# Side-chain replacements in a nanobody against a sulfurtransferase

The target was a sulfurtransferase from Callorhinchus milii: MFRAVSRSVSLWRALRWVSAAQRESRASRVPIFVTHHATYRILTAPPMHTISYEELKELLESHVLLIDVREKSEIEEDGQICGSVNIPLRDLENSLKMDPDTFLEKYKVKMPSTKDKIVFSCLGGVRSKAALDTALLAGYSKALHFPGGWEEWVKEESEKKS

The starting nanobody, numbered sequentially along its chain, was: QVQLQESGGGLVQPGGSLRLSCAASGFTFSSINMRWYRQAPGEEREFVAFINYSGAITNYADSVKGRFTISRDNGKNTLYLQMNSLKPEDTAVYFCVAGRFGEPKSWGQGTQVTVSS

Modelled complex:
């Protein structure tokens, strides 16, 4: 893909993390054209599954489900974005296959349908990109990730202090 | 070389208050997140409170929420913990801890707090 963007976590690392699905589909039949433009350049139009801090704030006001894939100890010690639900990355695939009543009992929120928009976050974007890919493979086609993670959230909220 | 020196511990009766201080040197204090941990005899170290580099974001262990307040003065390179409504189970050595998210942390030597009637 591209580099575009921000400095955030390096996206090329994501490639290393292959696992399976590597075969990127090529969204397969997605016309290349579509992936590009909508505007063009050497690289990236913003990826359609990535959101900024400001976009996340707007989505949270409309009650999007935000899943933080950090470990529980990170949440307990460092804090979390208000309203987010903690599902560590290692548990995510199983959690997305859970029976809805069990999900509700465990996480205290309704299990999302595969047509719902859901957002993933972690500390700095690496785990949340992995979470995004897991969710896409599981059929959550509107899944998004906030690559800045807890680190960016804390920085932005600190700068708004008043 | 990071140096963290806690002070302000002591003996206090249940219901009392203490204010701990941690003087920091050897690093840019205003760019580093800070935490308090505690360790009671025979137990593992336990998280108490977190404050980010600017002071705008804080977090507390459930056992101290509402009773303890973490704060920092970046002009004096000092971290504080105000401890109110102290209980015997707050008896522990309290440690000042510095570190960025995801990186190794530096620990102070600790200061003893004893809550006993």
């Amino acid at each position: 893909m591209f580099r575009a963007v921000s400095r955030s976590v390096s996206l090329w690392r994501a490639l290393r993390w292959v696992s399976a699905a590597q075969r990127e589909s090529r969204a397969s039949r997605v016309p290349i054209f579509v992936t590009h433009h909508a505007t063009y350049r050497i690289l990236t139009a913003p990826p359609m599954h990535t959101i900024s801090y400001e976009e996340l704030k707007e989505l949270l006001e409309s009650h999007v489900l935000l899943i933080d894939v950090r470990e529980k100890s990170e949440i307990e010690e460092d804090g979390q974005i208000c309203g987010s639900v903690n599902i560590p990355l290692r548990d995510l695939e199983n959690s997305l296959k859970m029976d809805p009543d069990t999900f509700l009992e465990k996480y205290k929120v309704k299990m999302p349908s595969t047509k719902d928009k859901i957002v993933f976050s972690c500390l700095g974007g690496v785990r949340s990109k992995a979470a995004l890919d897991t969710a896409l493979l599981a059929g959550y086609s509107k899944a998004l990730h906030f690559p800045g993670g807890w680190e960016e959230w804390v920085k932005e909220e600190s700068e708004k202090k008043s | 070389q990071v140096q963290l020196q806690e002070s302000g511990g002591g003996l206090v009766q249940p219901g009392g208050s203490l204010r701990l201080s941690c003087a920091a040197s050897g690093f840019t204090f205003s760019s580093i997140n800070m935490r308090w941990y505690r360790q009671a005899p025979g137990e593992e170290r336990e998280f108490v409170a977190f404050i980010n580099y600017s002071g705008a974001i804080t977090n507390y262990a459930d056992s101290v929420k509402g009773r303890f307040t973490i704060s920092r003065d970046n002009g004096k390179n000092t971290l504080y913990l105000q401890m109110n409504s102290l209980k015997p189970e707050d008896t522990a050595v309290y440690f000042c801890v510095a570190g960025r998210f995801g990186e190794p942390k530096s620990w102070g030597q600790g200061t003893q707090v004893t809550v006993s009637s």

All structures and binding effects described here were computed, not measured.

## Step 1: G102->F

The G102->F variant was predicted to bind far more weakly than the starting design, which remained the running best. G102, in the binder's CDR3, had only grazed target L123. With phenylalanine there, no reliable pose emerged. Glycine permits backbone turns that other residues disfavor, so the loop, as it then stood, may have been unable to accommodate the ring.

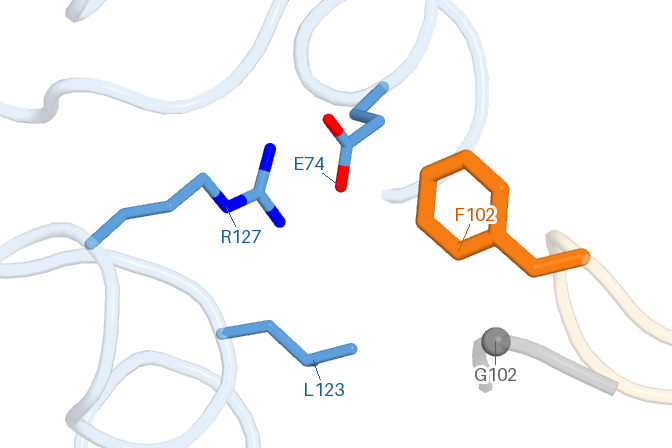
G102->F is overlaid on the earlier pose near E74, L123 and R127, with the old side chain gray, the new one orange and target residues blue. These views use one predicted model apiece and draw its polar contacts as dashes; a bond that most other predictions lack is treated as absent in the text.

## Step 2: F101->W

When F101->W was modeled, the complex was greatly destabilized. The binder's F101, also in CDR3, had packed against target D78, L123, W150 and V154, a largely nonpolar patch suited to a phenyl ring. The tryptophan variant could not be placed with confidence, perhaps because the broader indole fitted this patch poorly.

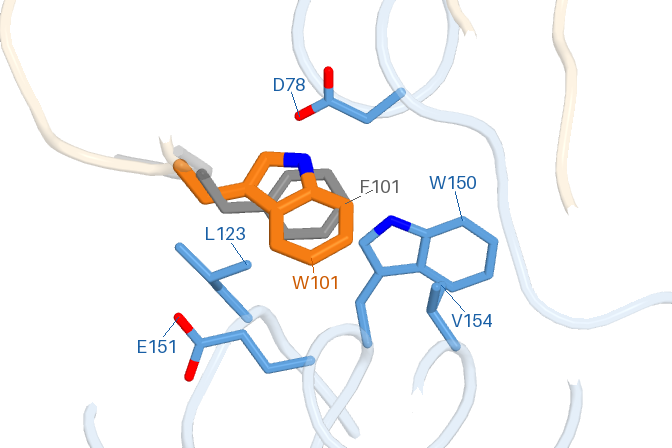
F101->W is shown with target D78, L123, W150, E151 and V154.

## Step 3: N52->H

N52->H in the binder's CDR2 produced tighter predicted binding and became the running best. Asparagine had rested on target V154 and hydrogen-bonded to S158, while histidine kept only the V154 contact. Elsewhere, binder Y37 gained packing against target E77 and binder I57 against K161, although F101 lost touch with V154. The flat imidazole may have covered valine better than the amide had, and the improved packing apparently outweighed the lost hydrogen bond.

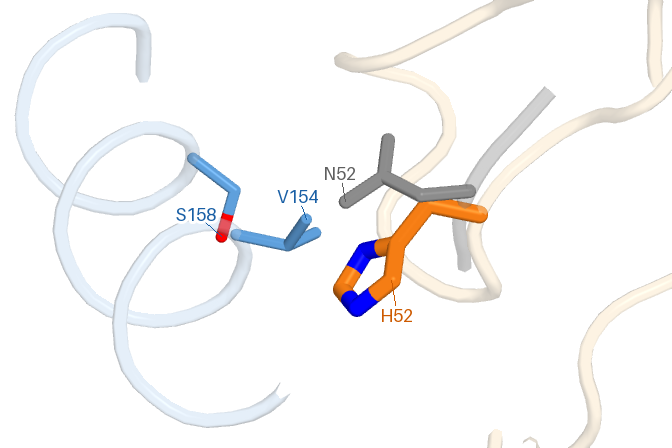
N52->H is shown with target V154 and S158.

## Step 4: F101->M

For F101->M, predicted binding moved sharply downward. The binder's phenyl ring had still been lying against target D78, L123 and W150, but methionine yielded no dependable pose. Both side chains are hydrophobic, which suggested that the ring's rigid shape mattered as well as its nonpolar surface.

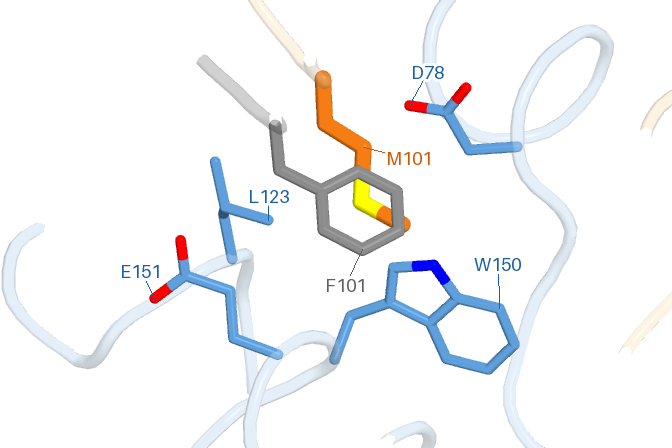
F101->M is shown with target D78, L123, W150 and E151.

## Step 5: S31->R, H52->F, Y53->R and F101->Y

The binding outlook for S31->R, H52->F, Y53->R and F101->Y together was strongly negative, and the model settled on no convincing complex. Binder S31 in CDR1 and Y53 in CDR2 had made no steady contact with the target. The other replacements altered the ring on target V154 and added a hydroxyl to the ring beside L123 and W150. Either could have disturbed the packing, but their effects could not be separated from those of the arginines.

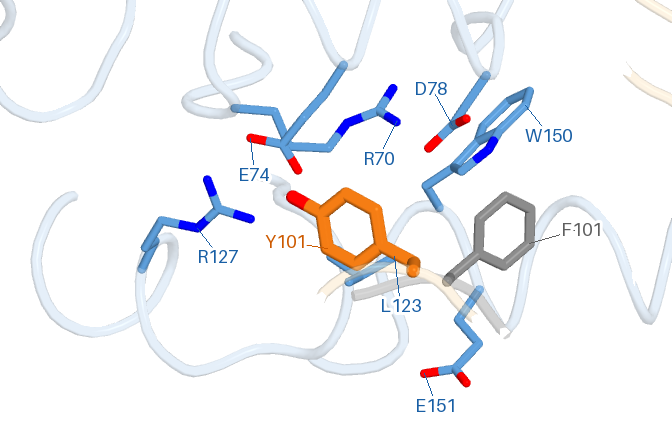
F101->Y is overlaid on the earlier pose among target residues including D78, L123 and W150.

## Step 6: N33->E, A56->K, G102->F and E103->G

The variant carrying N33->E, A56->K, G102->F and E103->G far outperformed the running best in predicted binding, and all four replacements were carried forward.

In the binder's CDR2, A56 had packed against target S158 and K161. Lysine kept the S158 packing and added a hydrogen bond to that residue's backbone. In CDR3, F102 lay against target E74 and L123, where glycine had scarcely reached the leucine. Binder positions 33 and 103 made no steady contact before or after. Binder F50 also gained packing on target D78, while I57 lost K161.

G102->F alone had been very unfavorable in step 1, so its effect evidently depended on the surrounding sequence. The new glycine at 103 may have restored the flexibility surrendered at 102, and removing a glutamate may have eased the approach to an acidic surface. No single replacement could be credited, however.

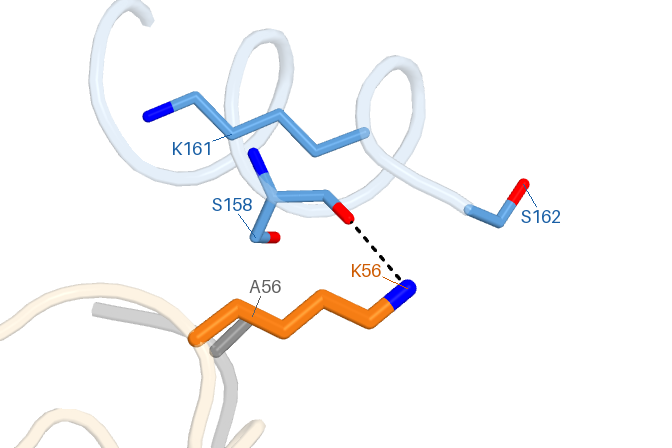
A56->K is shown with target S158, K161 and S162.

## Step 7: R35->L, F50->L, H52->F and S54->G

When R35->L, F50->L, H52->F and S54->G were modeled together, the complex was severely destabilized and had no trustworthy pose. The binder's R35, in CDR1, had formed salt bridges with target E77 and D78. In CDR2, F50 had packed on target D78, H52 had rested on V154, and S54 had brushed S158. Loss of the positive charge facing the acidic pair was a plausible cause, although this step did not isolate it.

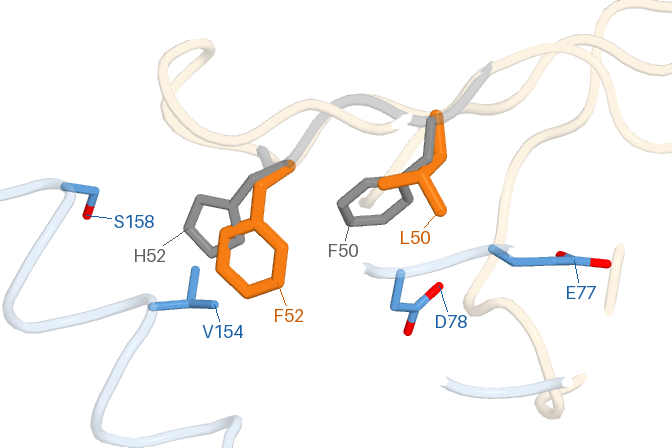
H52->F and F50->L are overlaid on the earlier pose with target E77, D78, V154 and S158.

## Step 8: S54->N

Compared with the running best, S54->N gave looser predicted binding. The binder's serine had made only glancing contact with target S158, whereas the longer asparagine packed against it and formed a hydrogen bond. The pose shifted, and binder R100 gained a salt bridge with target E151. These added contacts did not explain the decline, though the shift may have compromised the overall fit.

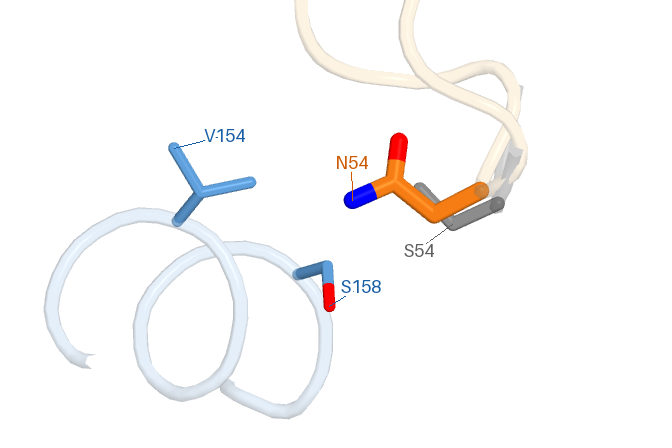
S54->N is shown with target V154 and S158.

## Step 9: F101->G

With F101->G, predicted binding fell steeply. In the running best, the binder's F101 now lay against the target helix bearing S73, E74 and E77, while F102 covered L123. Glycine removed that packing surface and left no credible pose. It also placed another flexible residue close to G103, which may have loosened CDR3 too much.

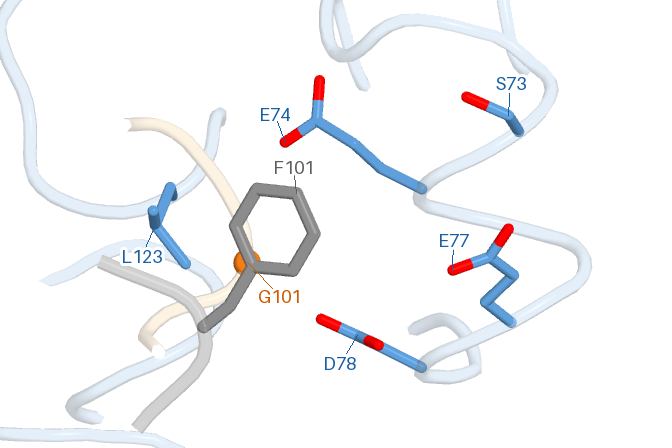
F101->G is shown with target S73, E74, E77, D78 and L123.

## Step 10: F101->A

The binding outlook for F101->A was negative, though less severely than for glycine. Alanine retained packing against target E74 and E77 but lost S73, and the pose shifted. Binder R100 gained packing on target L123 and a salt bridge with E151. Against this, binder K56 lost its hydrogen bond to the S158 backbone, N59 left target G79, and binder E33 came close to the like-charged D78. The methyl group seemed too small to hold the original arrangement.

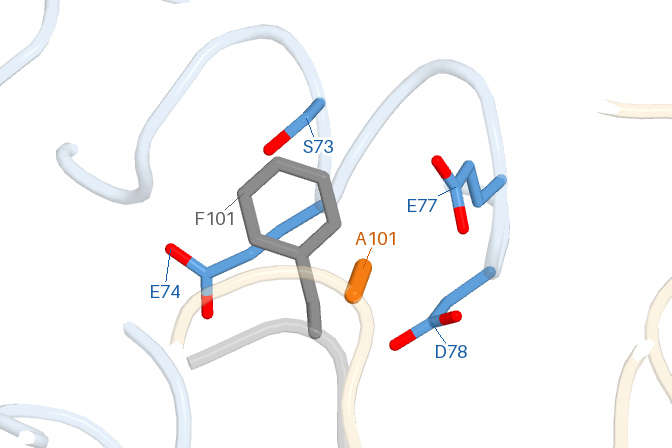
F101->A is shown with target S73, E74, E77 and D78, with the old binder overlaid on the new pose.

## Step 11: F101->I

The F101->I variant's predicted binding fell far short of the running best. Isoleucine kept contact with target S73 and E77, but exchanged E74 for D78. Since it fared worse than the smaller alanine, lost bulk could not be the whole explanation. Branching close to the backbone may have suited the binder's loop, or the helix surface, less well than a flat ring did.

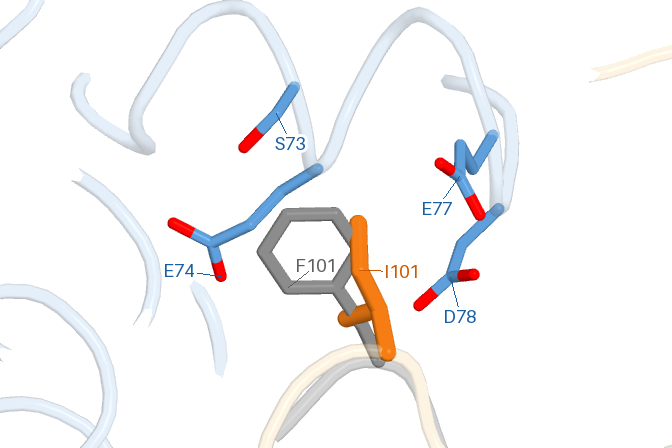
F101->I is shown with target S73, E74, E77 and D78, with the old binder overlaid on the new pose.

## Step 12: R35->P

When R35->P was modeled, the complex lost much of its stability, and no pose could be assigned reliably. Proline could not reproduce the binder arginine's salt bridges with target E77 and D78. It also lacks a backbone NH and may have distorted the nanobody's own strand, so both charge and structure could have contributed.

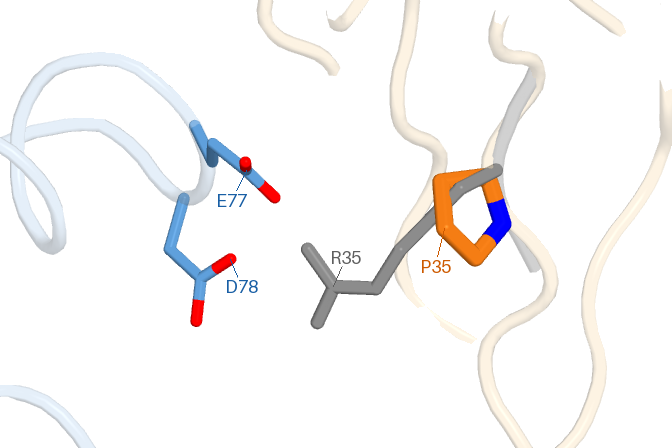
R35->P is overlaid on the earlier pose with target E77 and D78.

## Step 13: R35->I

R35->I in the binder produced much looser predicted binding than the running best, again without a well-defined pose. Isoleucine is generally comfortable in a strand, but offers no charge or side-chain hydrogen bonds to target E77 and D78. This result strengthened the inference that the salt bridges themselves mattered.

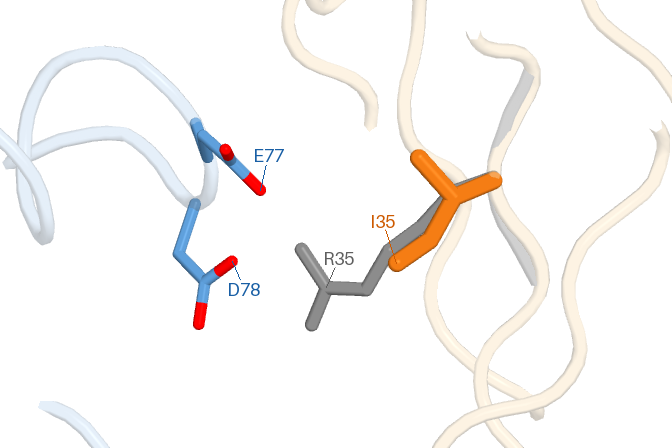
R35->I is overlaid on the earlier pose with target E77 and D78.

## Step 14: N59->R

For N59->R, the predicted change in binding was sharply downward. The binder's N59, in CDR2, had hydrogen-bonded to the backbone of target E76 and E77 and nestled against E77, D78 and G79, where the helix gives way to a loop. Arginine gave no reliable placement, despite the nearby acidic side chains. Its long chain probably could not reproduce the short amide's close fit to the backbone.

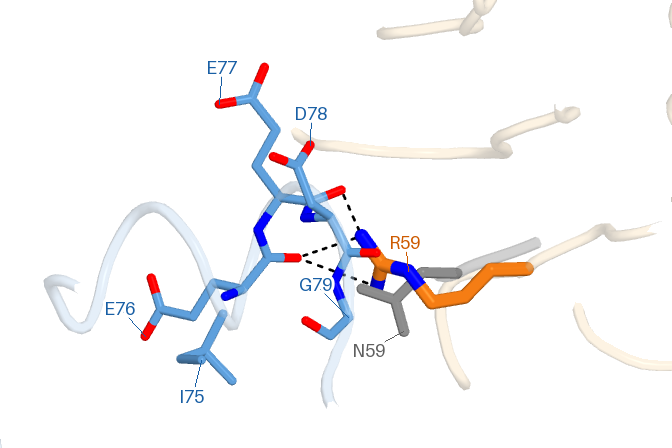
N59->R is shown with target I75, E76, E77, D78 and G79.

## Step 15: R35->Y, K56->S, I57->V and F101->L

The binding outlook for R35->Y, K56->S, I57->V and F101->L was decidedly negative, with no convincing complex. On the binder, these replacements removed the charge facing target E77 and D78, shortened the side chains meeting S158 and V154, and took away the ring on S73, E74 and E77. The result agreed with the single replacements at 35 and 101, but said little about positions 56 and 57 individually.

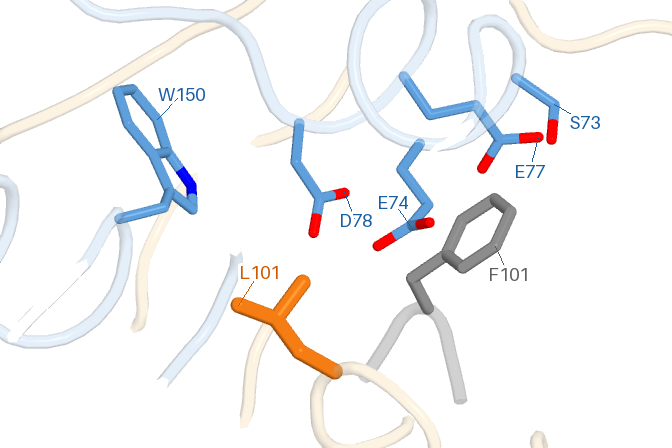
F101->L is overlaid on the earlier pose with target S73, E74, E77, D78 and W150.

## The final design

The best design overall came from step 6 and carried N33->E, N52->H, A56->K, G102->F and E103->G. It was predicted to bind far better than the starting nanobody, with moderate confidence in the modeled interface.

Its sequence was: QVQLQESGGGLVQPGGSLRLSCAASGFTFSSIEMRWYRQAPGEEREFVAFIHYSGKITNYADSVKGRFTISRDNGKNTLYLQMNSLKPEDTAVYFCVAGRFFGPKSWGQGTQVTVSS

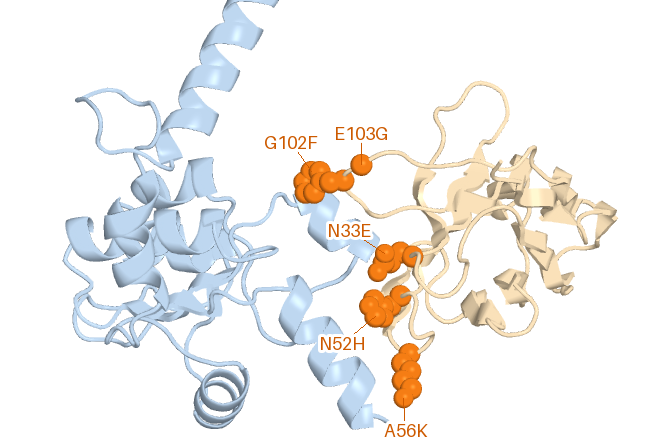
The final complex is shown with the target pale blue, the binder pale orange and the side chains that differ from the start as orange spheres.

## What the target wanted from a binder

The predictions favored a binder organized around target E77 and D78. Binder R35 supplied the complementary charge, framework Y37 hydrogen-bonded to E77, and F47 and F50 packed against E77 and D78 respectively. A short amide at binder position 59 suited the adjoining backbone.

In CDR3, the predictions favored phenylalanine at 101 against the target's S73, E74 and E77. Another phenylalanine at 102 covered E74 and L123, but was favorable only in a background that included G103. Along the helix bearing target V154 and S158, histidine was preferred to asparagine at binder position 52. I57 shared the packing on V154, and K56 reached the S158 backbone, although neither was tested alone.

The predictions argued against uncharged side chains at binder position 35, arginine at 59, and asparagine in place of the small serine at 54. They also disfavored every substitute tried for F101, whether larger, smaller, flexible or branched. Neither an added hydrogen bond nor a complementary charge was enough to improve predicted binding, which appeared to depend on the fit of the whole interface.